Computational mutation series for a two-helix minibinder against a bacterial winged helix-turn-helix regulator

A lone tyrosine is the only aromatic side chain in the site considered here, and around it lie a polar helix, a lysine on a strand and a lysine-rich loop. The site belongs to a winged helix-turn-helix transcriptional regulator from Bacteroidota, a member of a family that typically binds DNA. The binder is a 70-residue minibinder with two helices that meet the target, joined by a loop. Everything below is computed: no binder was made or tested, and both the structures and the effects on binding are predictions.

Target sequence: MSEKRSECPISQCLEIWGDKWSLLIIRDLSLNKMCTYGDFLKSEEKIATNILASRLKKLSENGIIEKLPNPQNKLKSFYRLTEKGTDLQPILTKMLLWADKYLEHNKKELVKKIRSMGN

Starting binder sequence: NKIKSTEEQKKKLREMSDKLAEIREATIEIIIEYDELFPGSEDPEVDQAFTKALKAMEKLDDILEELENN

Backbone model:
Amino acid sequence: MSEKRSECPISQCLEIWGDKWSLLIIRDLSLNKMCTYGDFLKSEEKIATNILASRLKKLSENGIIEKLPNPQNKLKSFYRLTEKGTDLQPILTKMLLWADKYLEHNKKELVKKIRSMGN
Amino acid sequence: NKIKSTEEQKKKLREMSDKLAEIREATIEIIIEYDELFPGSEDPEVDQAFTKALKAMEKLDDILEELENN
């Protein structure tokens, strides 16, 4: 049983998945359905491998993601979102819609792709 | 392919690949322990060393798979 910083449910959510790297991992799994450890390392944000390992462990322990065996390569296990993890996708969509409205960007194709993640 | 693998050799190669998978998991445990000691560190020299270690295991496993398939 871990200590809570506060009883606020939003605060409790943030302790689980509310950091930059956790949210980007969830983004990548929403876009690609499954990722290997190496796939996460290739992201443009260039997550350090120790941070990646720590975040994958935390998300897995909290039931947000799961590790699956890869029958083609035992060294390259897959990660995917659980049902609990996929319930976070609308939050990412709202983040993207906010960014599309208020931030200057040239990622219209990414916006279209993320809006279709409910497929 | 200069090496022609027997069924006995193929079994041993698969066992070696299993050992590599175990070593990779242990390495990731060390990487997690490193982050517990130095939370959120982005030291590029350390990151590069861990990344190279993981890639080397994958490359070695690719070689074992190639030997298994002749």

The tyrosine is the target's Y37. The polar helix contributes T49, N50, I51, A53, S54, R55 and K57, the strand contributes K67, and the loop runs from Q72 to S77. In the starting model, helix 1 of the binder crosses all of these regions, helix 2 adds contacts with Y37, T49 and the loop, and the connecting loop meets N50 and I51. Each step below is compared with the reference, meaning the best design so far; the starting binder is the first reference.

Step 1 introduces S41I in the connecting loop. For binding to the target, this mutation is predicted to be detrimental, and the reference stays. In the reference, the backbone of S41 hydrogen-bonds to the target's N50. The variant is not placed reliably enough to read what I41 does. Because the original bond comes from the backbone, the contacts alone do not explain the loss.

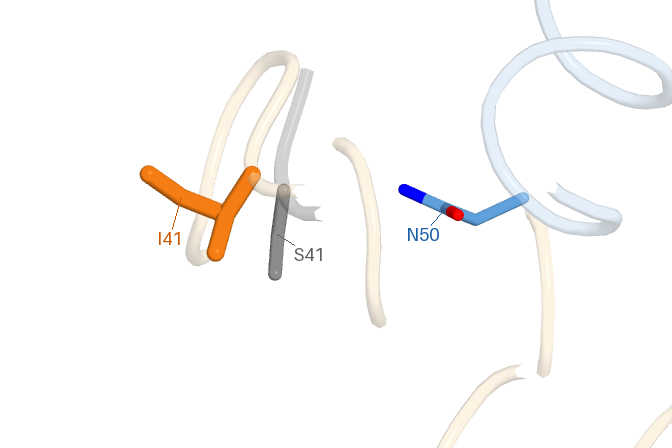
Close-up of S41I beside the target's N50, with the old side chain in gray, the new one in orange and the target in blue. Throughout, dashed lines are the polar contacts of just the one model drawn; the text goes by what most predictions agree on, which may be fewer bonds.

In step 2 the binder is altered by D35A, on helix 1. Its predicted grip on the target is thereby greatly loosened, and the reference is kept. D35 hydrogen-bonds to the target's N50 and S54 and lies against both. Alanine has no polar group with which to replace those bonds, which probably accounts for much of the drop, although the variant's own contacts cannot be read with confidence.

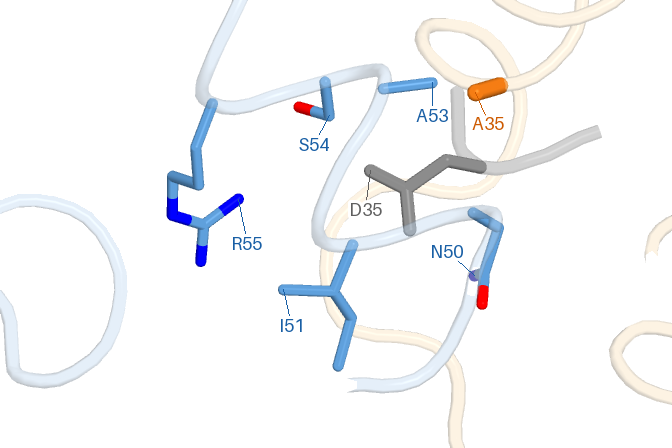
Close-up of D35A with the target's N50, I51, A53, S54 and R55.

Step 3 combines S17W+A21E, both on helix 1. The binder bearing this pair is predicted to underperform the reference, which remains in place. S17 only grazes the target's L75, while A21 rests against K74 and L75. The model leaves the new positions of W17 and E21 unsettled. An acid near K74 might have been expected to help, so the contacts offer no clear reason, and the two mutations cannot be separated.

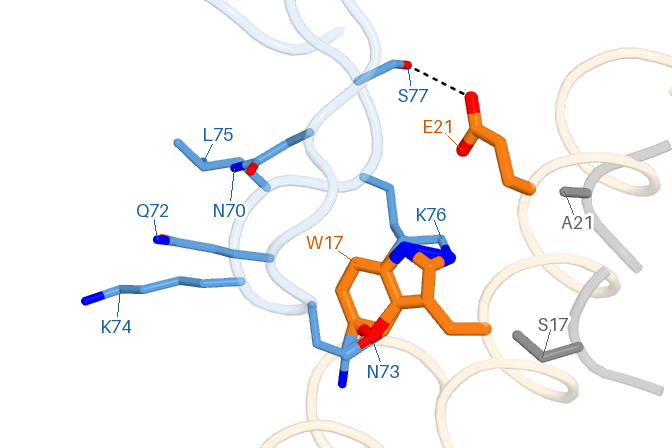
Close-up of S17W+A21E with the target's N70, Q72, N73, K74, L75, K76 and S77.

It is through D35N+E42R that the binder is modified in step 4, and its predicted affinity for the target falls sharply; the reference does not change. D35 on helix 1 bonds to the target's N50 and S54, and E42 in the loop sits against I51. Together the mutations remove two negative charges and add a positive one close to the target's R55, a plausible source of repulsion. No dependable contacts can be assigned to either new residue, and the pair does not show which one matters more.

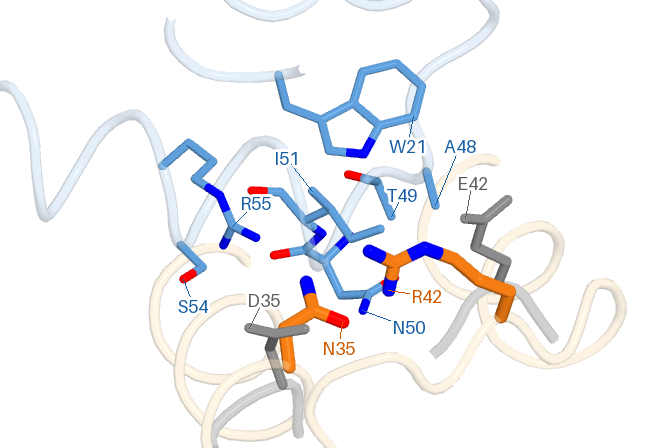
Close-up of D35N+E42R, laid onto the earlier design's pose, with the target's W21, A48, T49, N50, I51, S54 and R55.

Step 5 tests L54K on helix 2. Of the two, the reference and the L54K variant, the better binder of the target is predicted to be the reference, by a wide margin. L54 lies against the target's Y37. Lysine puts a charge where a greasy side chain had met an aromatic ring, a likely reason for the loss, though its own contacts remain undefined.

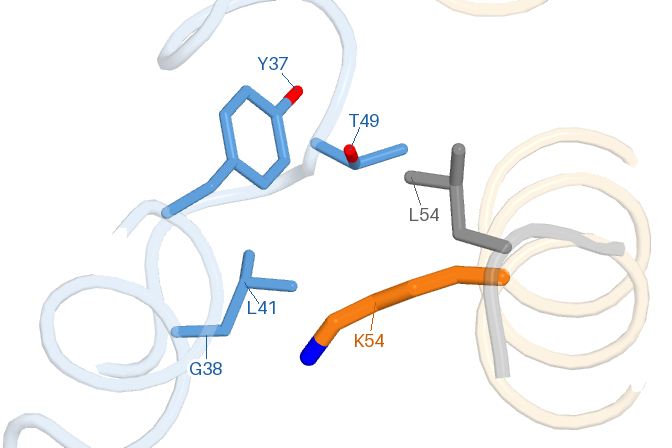
Close-up of L54K, laid onto the earlier design's pose, with the target's Y37, G38, L41 and T49.

With R24W, the helix 1 mutation of step 6, binding is predicted to come out stronger than for the reference, so the variant becomes the new reference. R24 hydrogen-bonds to the backbone of the target's L75 and lies along that residue. W24 gives up the bond but covers both L75 and Y37, while A21 loses its contact with L75. The broad aromatic surface shared with Y37 probably outweighs what is lost.

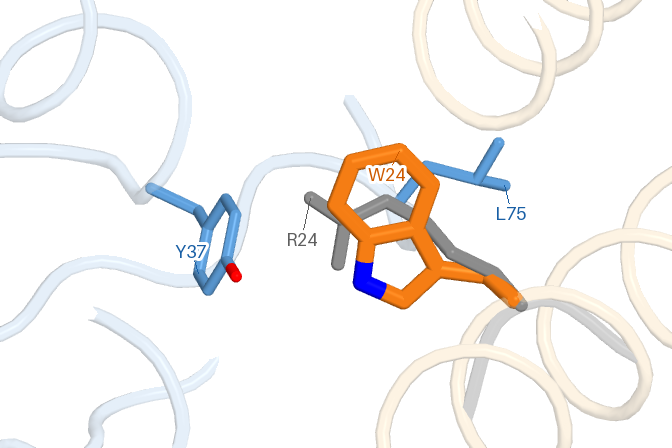
Close-up of R24W with the target's Y37 and L75.

Step 7 joins E25D on helix 1 with E58M on helix 2. For binding to the target, E25D+E58M is predicted to be detrimental, and the reference stands. D25 keeps the salt bridge that E25 makes with the target's K67. E58 sits against K76, whereas M58 has only slight contact with L75 and K76. New contacts from I31 and T51 to T49 do not compensate. Losing a negative charge beside K76 may contribute, but the shorter acid at position 25 cannot be excluded as a cause.

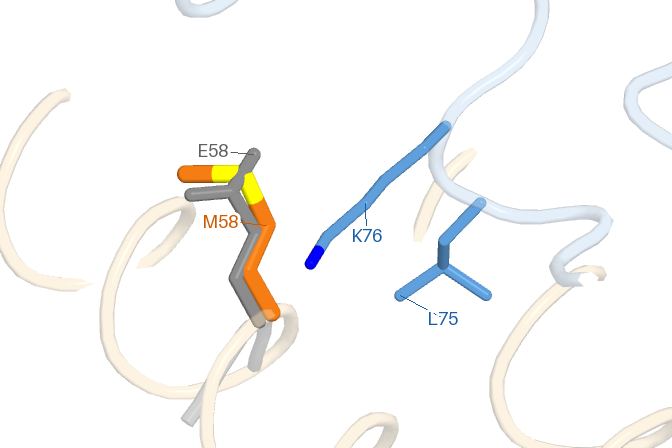
Close-up of E58M with the target's L75 and K76.

In step 8 the binder is altered by A21S+I28S, both on helix 1. Its predicted grip on the target is thereby loosened, and the reference is retained. I28 lies against the target's Y37, but S28 has no steady contact there. S21 merely skims K74 and L75, where A21 had rested on K74. D35 gains a salt bridge with R55, evidently not enough to offset the change. Serine is small and polar, a poor substitute for isoleucine beside an aromatic ring, though the pair leaves the shares unresolved.

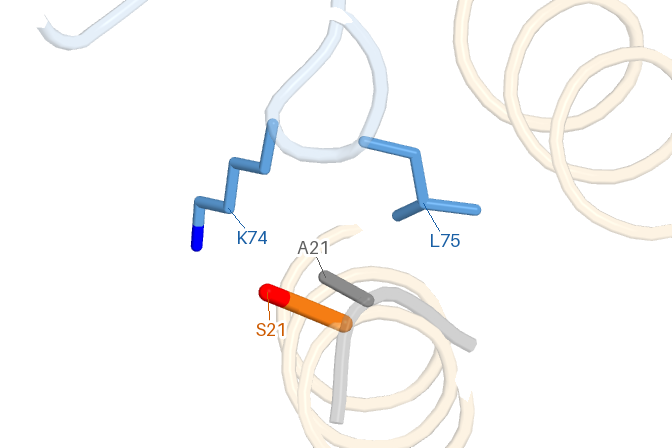
Close-up of A21S with the target's K74 and L75.

Step 9 places E42L in the connecting loop. The binder bearing it is predicted to underperform the reference by a wide margin, and the reference continues. E42 sits against the target's I51; L42 loses that contact and has only a faint one with A48. The missing contact may contribute, but it does not readily explain so large a fall, since leucine might seem a natural neighbor for isoleucine.

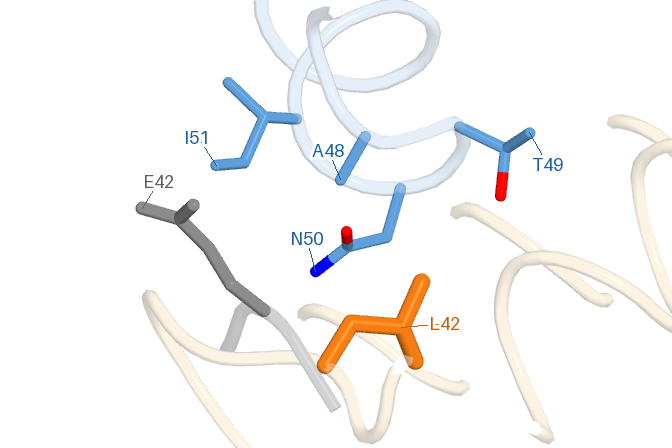
Close-up of E42L with the target's A48, T49, N50 and I51.

It is through E25L, on helix 1, that the binder is modified in step 10, and its predicted affinity for the target falls steeply. The reference is unchanged. E25 forms a salt bridge with the target's K67. Leucine carries no charge and cannot form one, which is the likely reason for the loss, although the model does not fix where L25 settles.

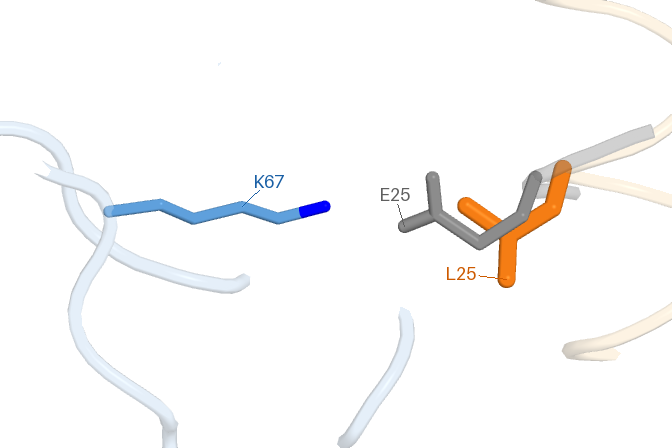
Close-up of E25L with the target's K67.

Step 11 pairs A21V+E25Y on helix 1. Of the two, the reference and this variant, the better binder of the target is predicted to be the reference. V21 keeps the contact with the target's K74 and adds one with L75. Y25 gives up the salt bridge with K67 for a hydrogen bond to S77. An uncharged partner probably serves K67 less well than an acid, but the effect of V21 is not isolated.

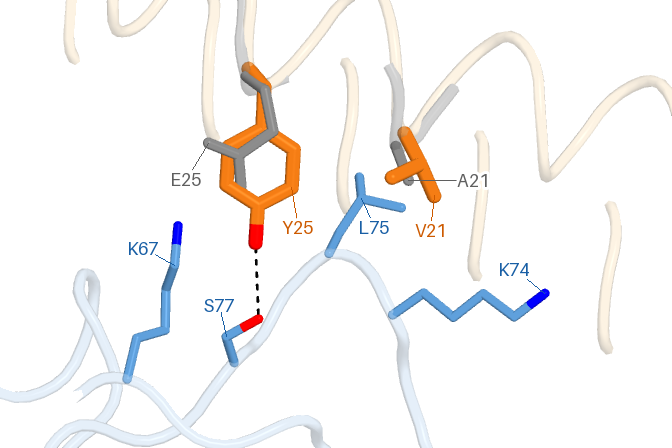
Close-up of A21V+E25Y with the target's K67, K74, L75 and S77.

With D47Q+D61Y, the helix 2 pair of step 12, binding is predicted to come out about equal to the reference, and the pair is not carried forward. D47 rests on the target's A48 and hydrogen-bonds to T49, through both its side chain and its backbone; Q47 keeps only the contact with A48. D61 touches L75, while Y61 spreads over N73, K74 and L75 and bonds to the backbone of K74. W24, I31 and T51 also gain contacts. Gains and losses may simply cancel.

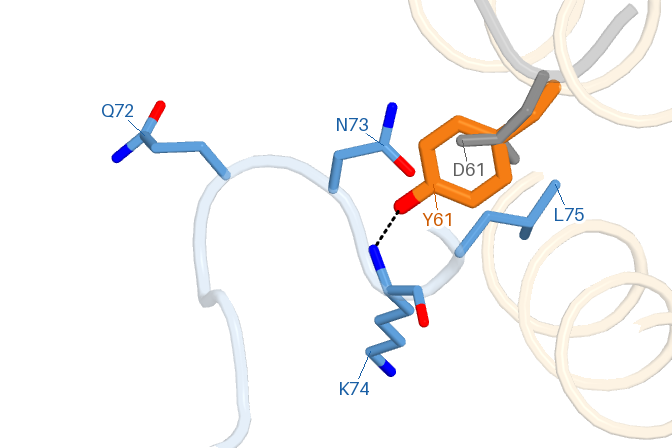
Close-up of D61Y with the target's Q72, N73, K74 and L75.

Step 13 brings I32V on helix 1 and T51K on helix 2. For binding to the target, I32V+T51K is predicted to be beneficial, and the variant becomes the reference. V32 keeps the contacts of I32 with the target's A53 and K57. K51 lies against T49, which T51 only brushed. W24 regains a bond to the backbone of L75, and I31 reaches T49. The longer side chain at position 51 may help, but this pair alone cannot assign the credit.

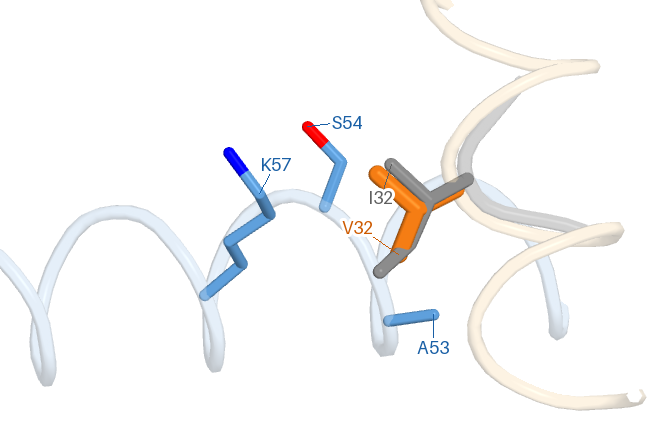
Close-up of I32V with the target's A53, S54 and K57.

In step 14 the binder is altered by I28M on helix 1 and M57L on helix 2. Its predicted grip on the target is thereby tightened, and I28M+M57L enters the reference. I28 touches the target's Y37; M28 touches both Y37 and A53. Position 57 makes only marginal contact with L75 before and after, and L20 loses its own contact with L75. The longer reach of methionine is a reasonable explanation, though M57L is not tested apart from it.

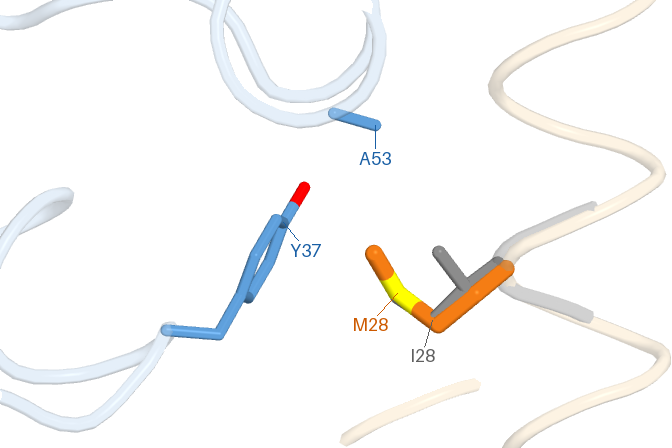
Close-up of I28M with the target's Y37 and A53.

Step 15 applies V32I, which restores the starting residue on helix 1. The binder bearing it is predicted to perform like the reference, which is kept. Both side chains rest against the target's A53 and K57, so two greasy residues of similar size appear interchangeable. This hints that the gain with I32V+T51K owes more to T51K, although the background has since changed.

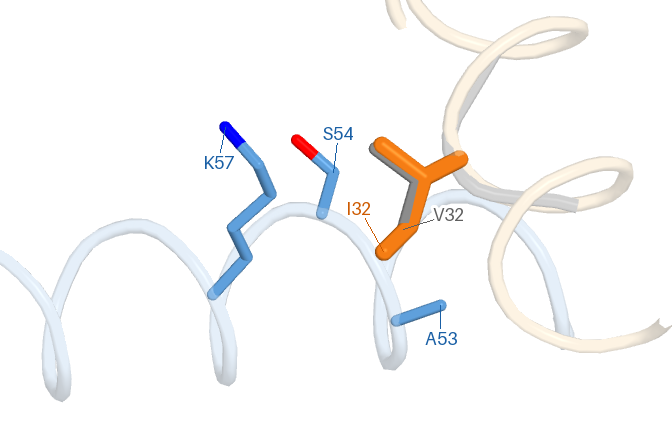
Close-up of V32I with the target's A53, S54 and K57.

It is through S17D on helix 1 and S41V in the loop that the binder is modified in step 16, and its predicted affinity for the target holds steady. S17D+S41V is not adopted. Position 17 still only skirts the target's K74 and L75, and the backbone of residue 41 still bonds to N50. Unchanged contacts fit an unchanged prediction.

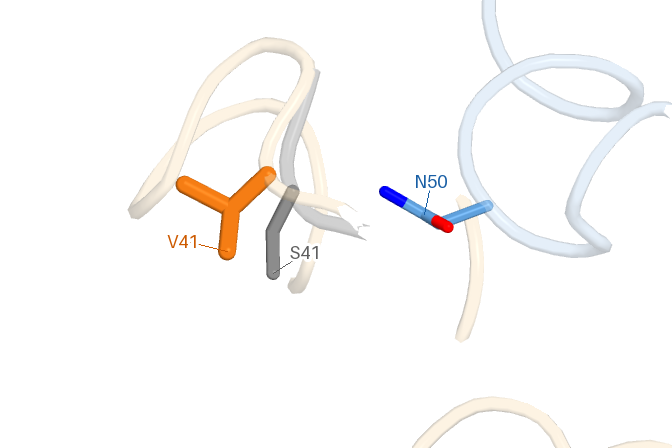
Close-up of S41V with the target's N50.

Step 17 sets A21Y on helix 1 and G40W in the loop. Of the two, the reference and the A21Y+G40W variant, the better binder of the target is predicted to be the reference, by a large margin. Y21 still rests on the target's K74. W40 has only weak contact with D19, I51 and R55, where G40 had brushed N50 and I51. D62 gains a salt bridge with K76. The contacts do not explain the size of the fall; accommodating two bulky side chains may carry a cost.

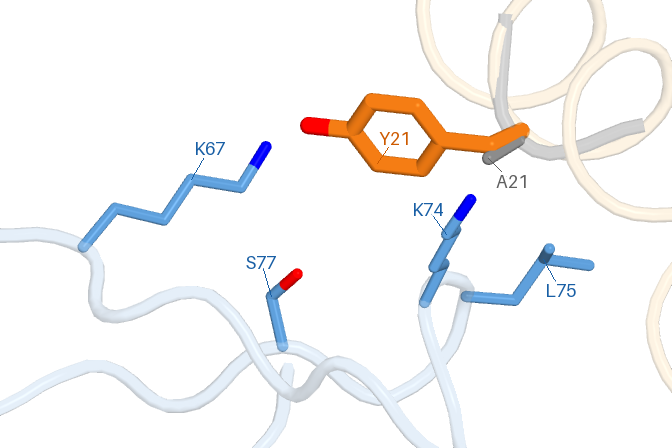
Close-up of A21Y with the target's K67, K74, L75 and S77.

With I31K, on helix 1 in step 18, binding is predicted to come out far weaker than for the reference, which stands. I31 lies against the target's T49, N50 and A53. Lysine brings a positive charge to a spot that held a greasy side chain, near the target's own R55 and K57, and this probably disfavors it. Its contacts cannot be read reliably.

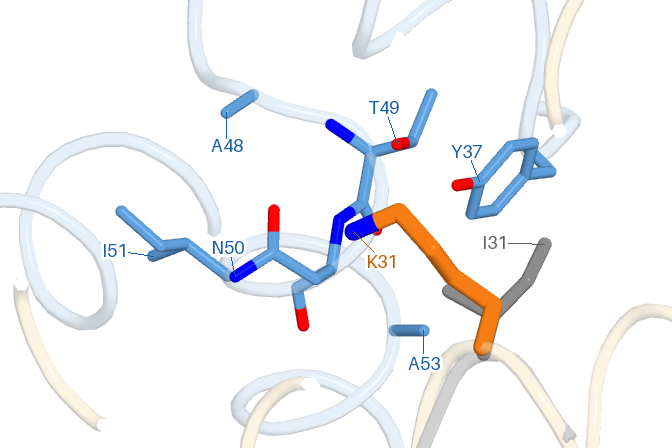
Close-up of I31K, laid onto the earlier design's pose, with the target's Y37, A48, T49, N50, I51 and A53.

The best design is therefore the reference set in step 14, which carries R24W+I28M+I32V+T51K+M57L and is predicted to bind far better than the starting binder.

Final binder sequence: NKIKSTEEQKKKLREMSDKLAEIWEATMEIIVEYDELFPGSEDPEVDQAFKKALKALEKLDDILEELENN

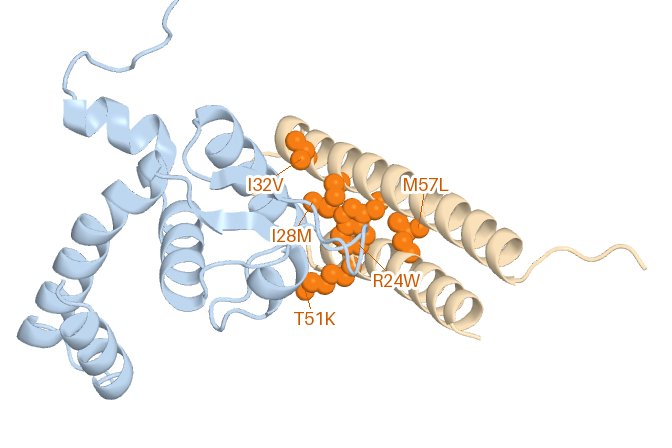
The whole final complex, with the target in pale blue, the binder in pale orange and the side chains that differ from the start as orange spheres.

Taken together, the predictions favor a binder that presents a greasy and aromatic stripe bordered by acids. Around the target's Y37, they favor tryptophan at position 24, a greasy residue at position 28, with methionine in the best design, and leucine at position 54. Isoleucine at position 31 and either valine or isoleucine at position 32 suit the neighboring helix surface around A53. Lysine is strongly disfavored at positions 31 and 54.

The acids matter as much. Aspartate at position 35 answers N50 and S54, and neither alanine nor, alongside E42R, asparagine replaces it. Glutamate at position 25 faces K67; leucine is strongly disfavored there, while tyrosine and aspartate fare worse only in pairs, so their own effects stay open. Glutamate is also favored at position 42, for reasons the contacts do not make plain. At position 58 it appears preferable to methionine, again on the evidence of a pair.

Elsewhere the guidance is looser. Position 41 contributes through its backbone and tolerates valine alongside S17D, yet isoleucine is disfavored. Lysine at position 51 arrives with a gain and is worth keeping. Every replacement of A21 coincides with a loss, but always beside another mutation, so keeping alanine is a cautious choice rather than a demonstrated need. What the predictions most clearly advise against is removing the acids that face K67 and N50, or placing a positive charge within the greasy stripe.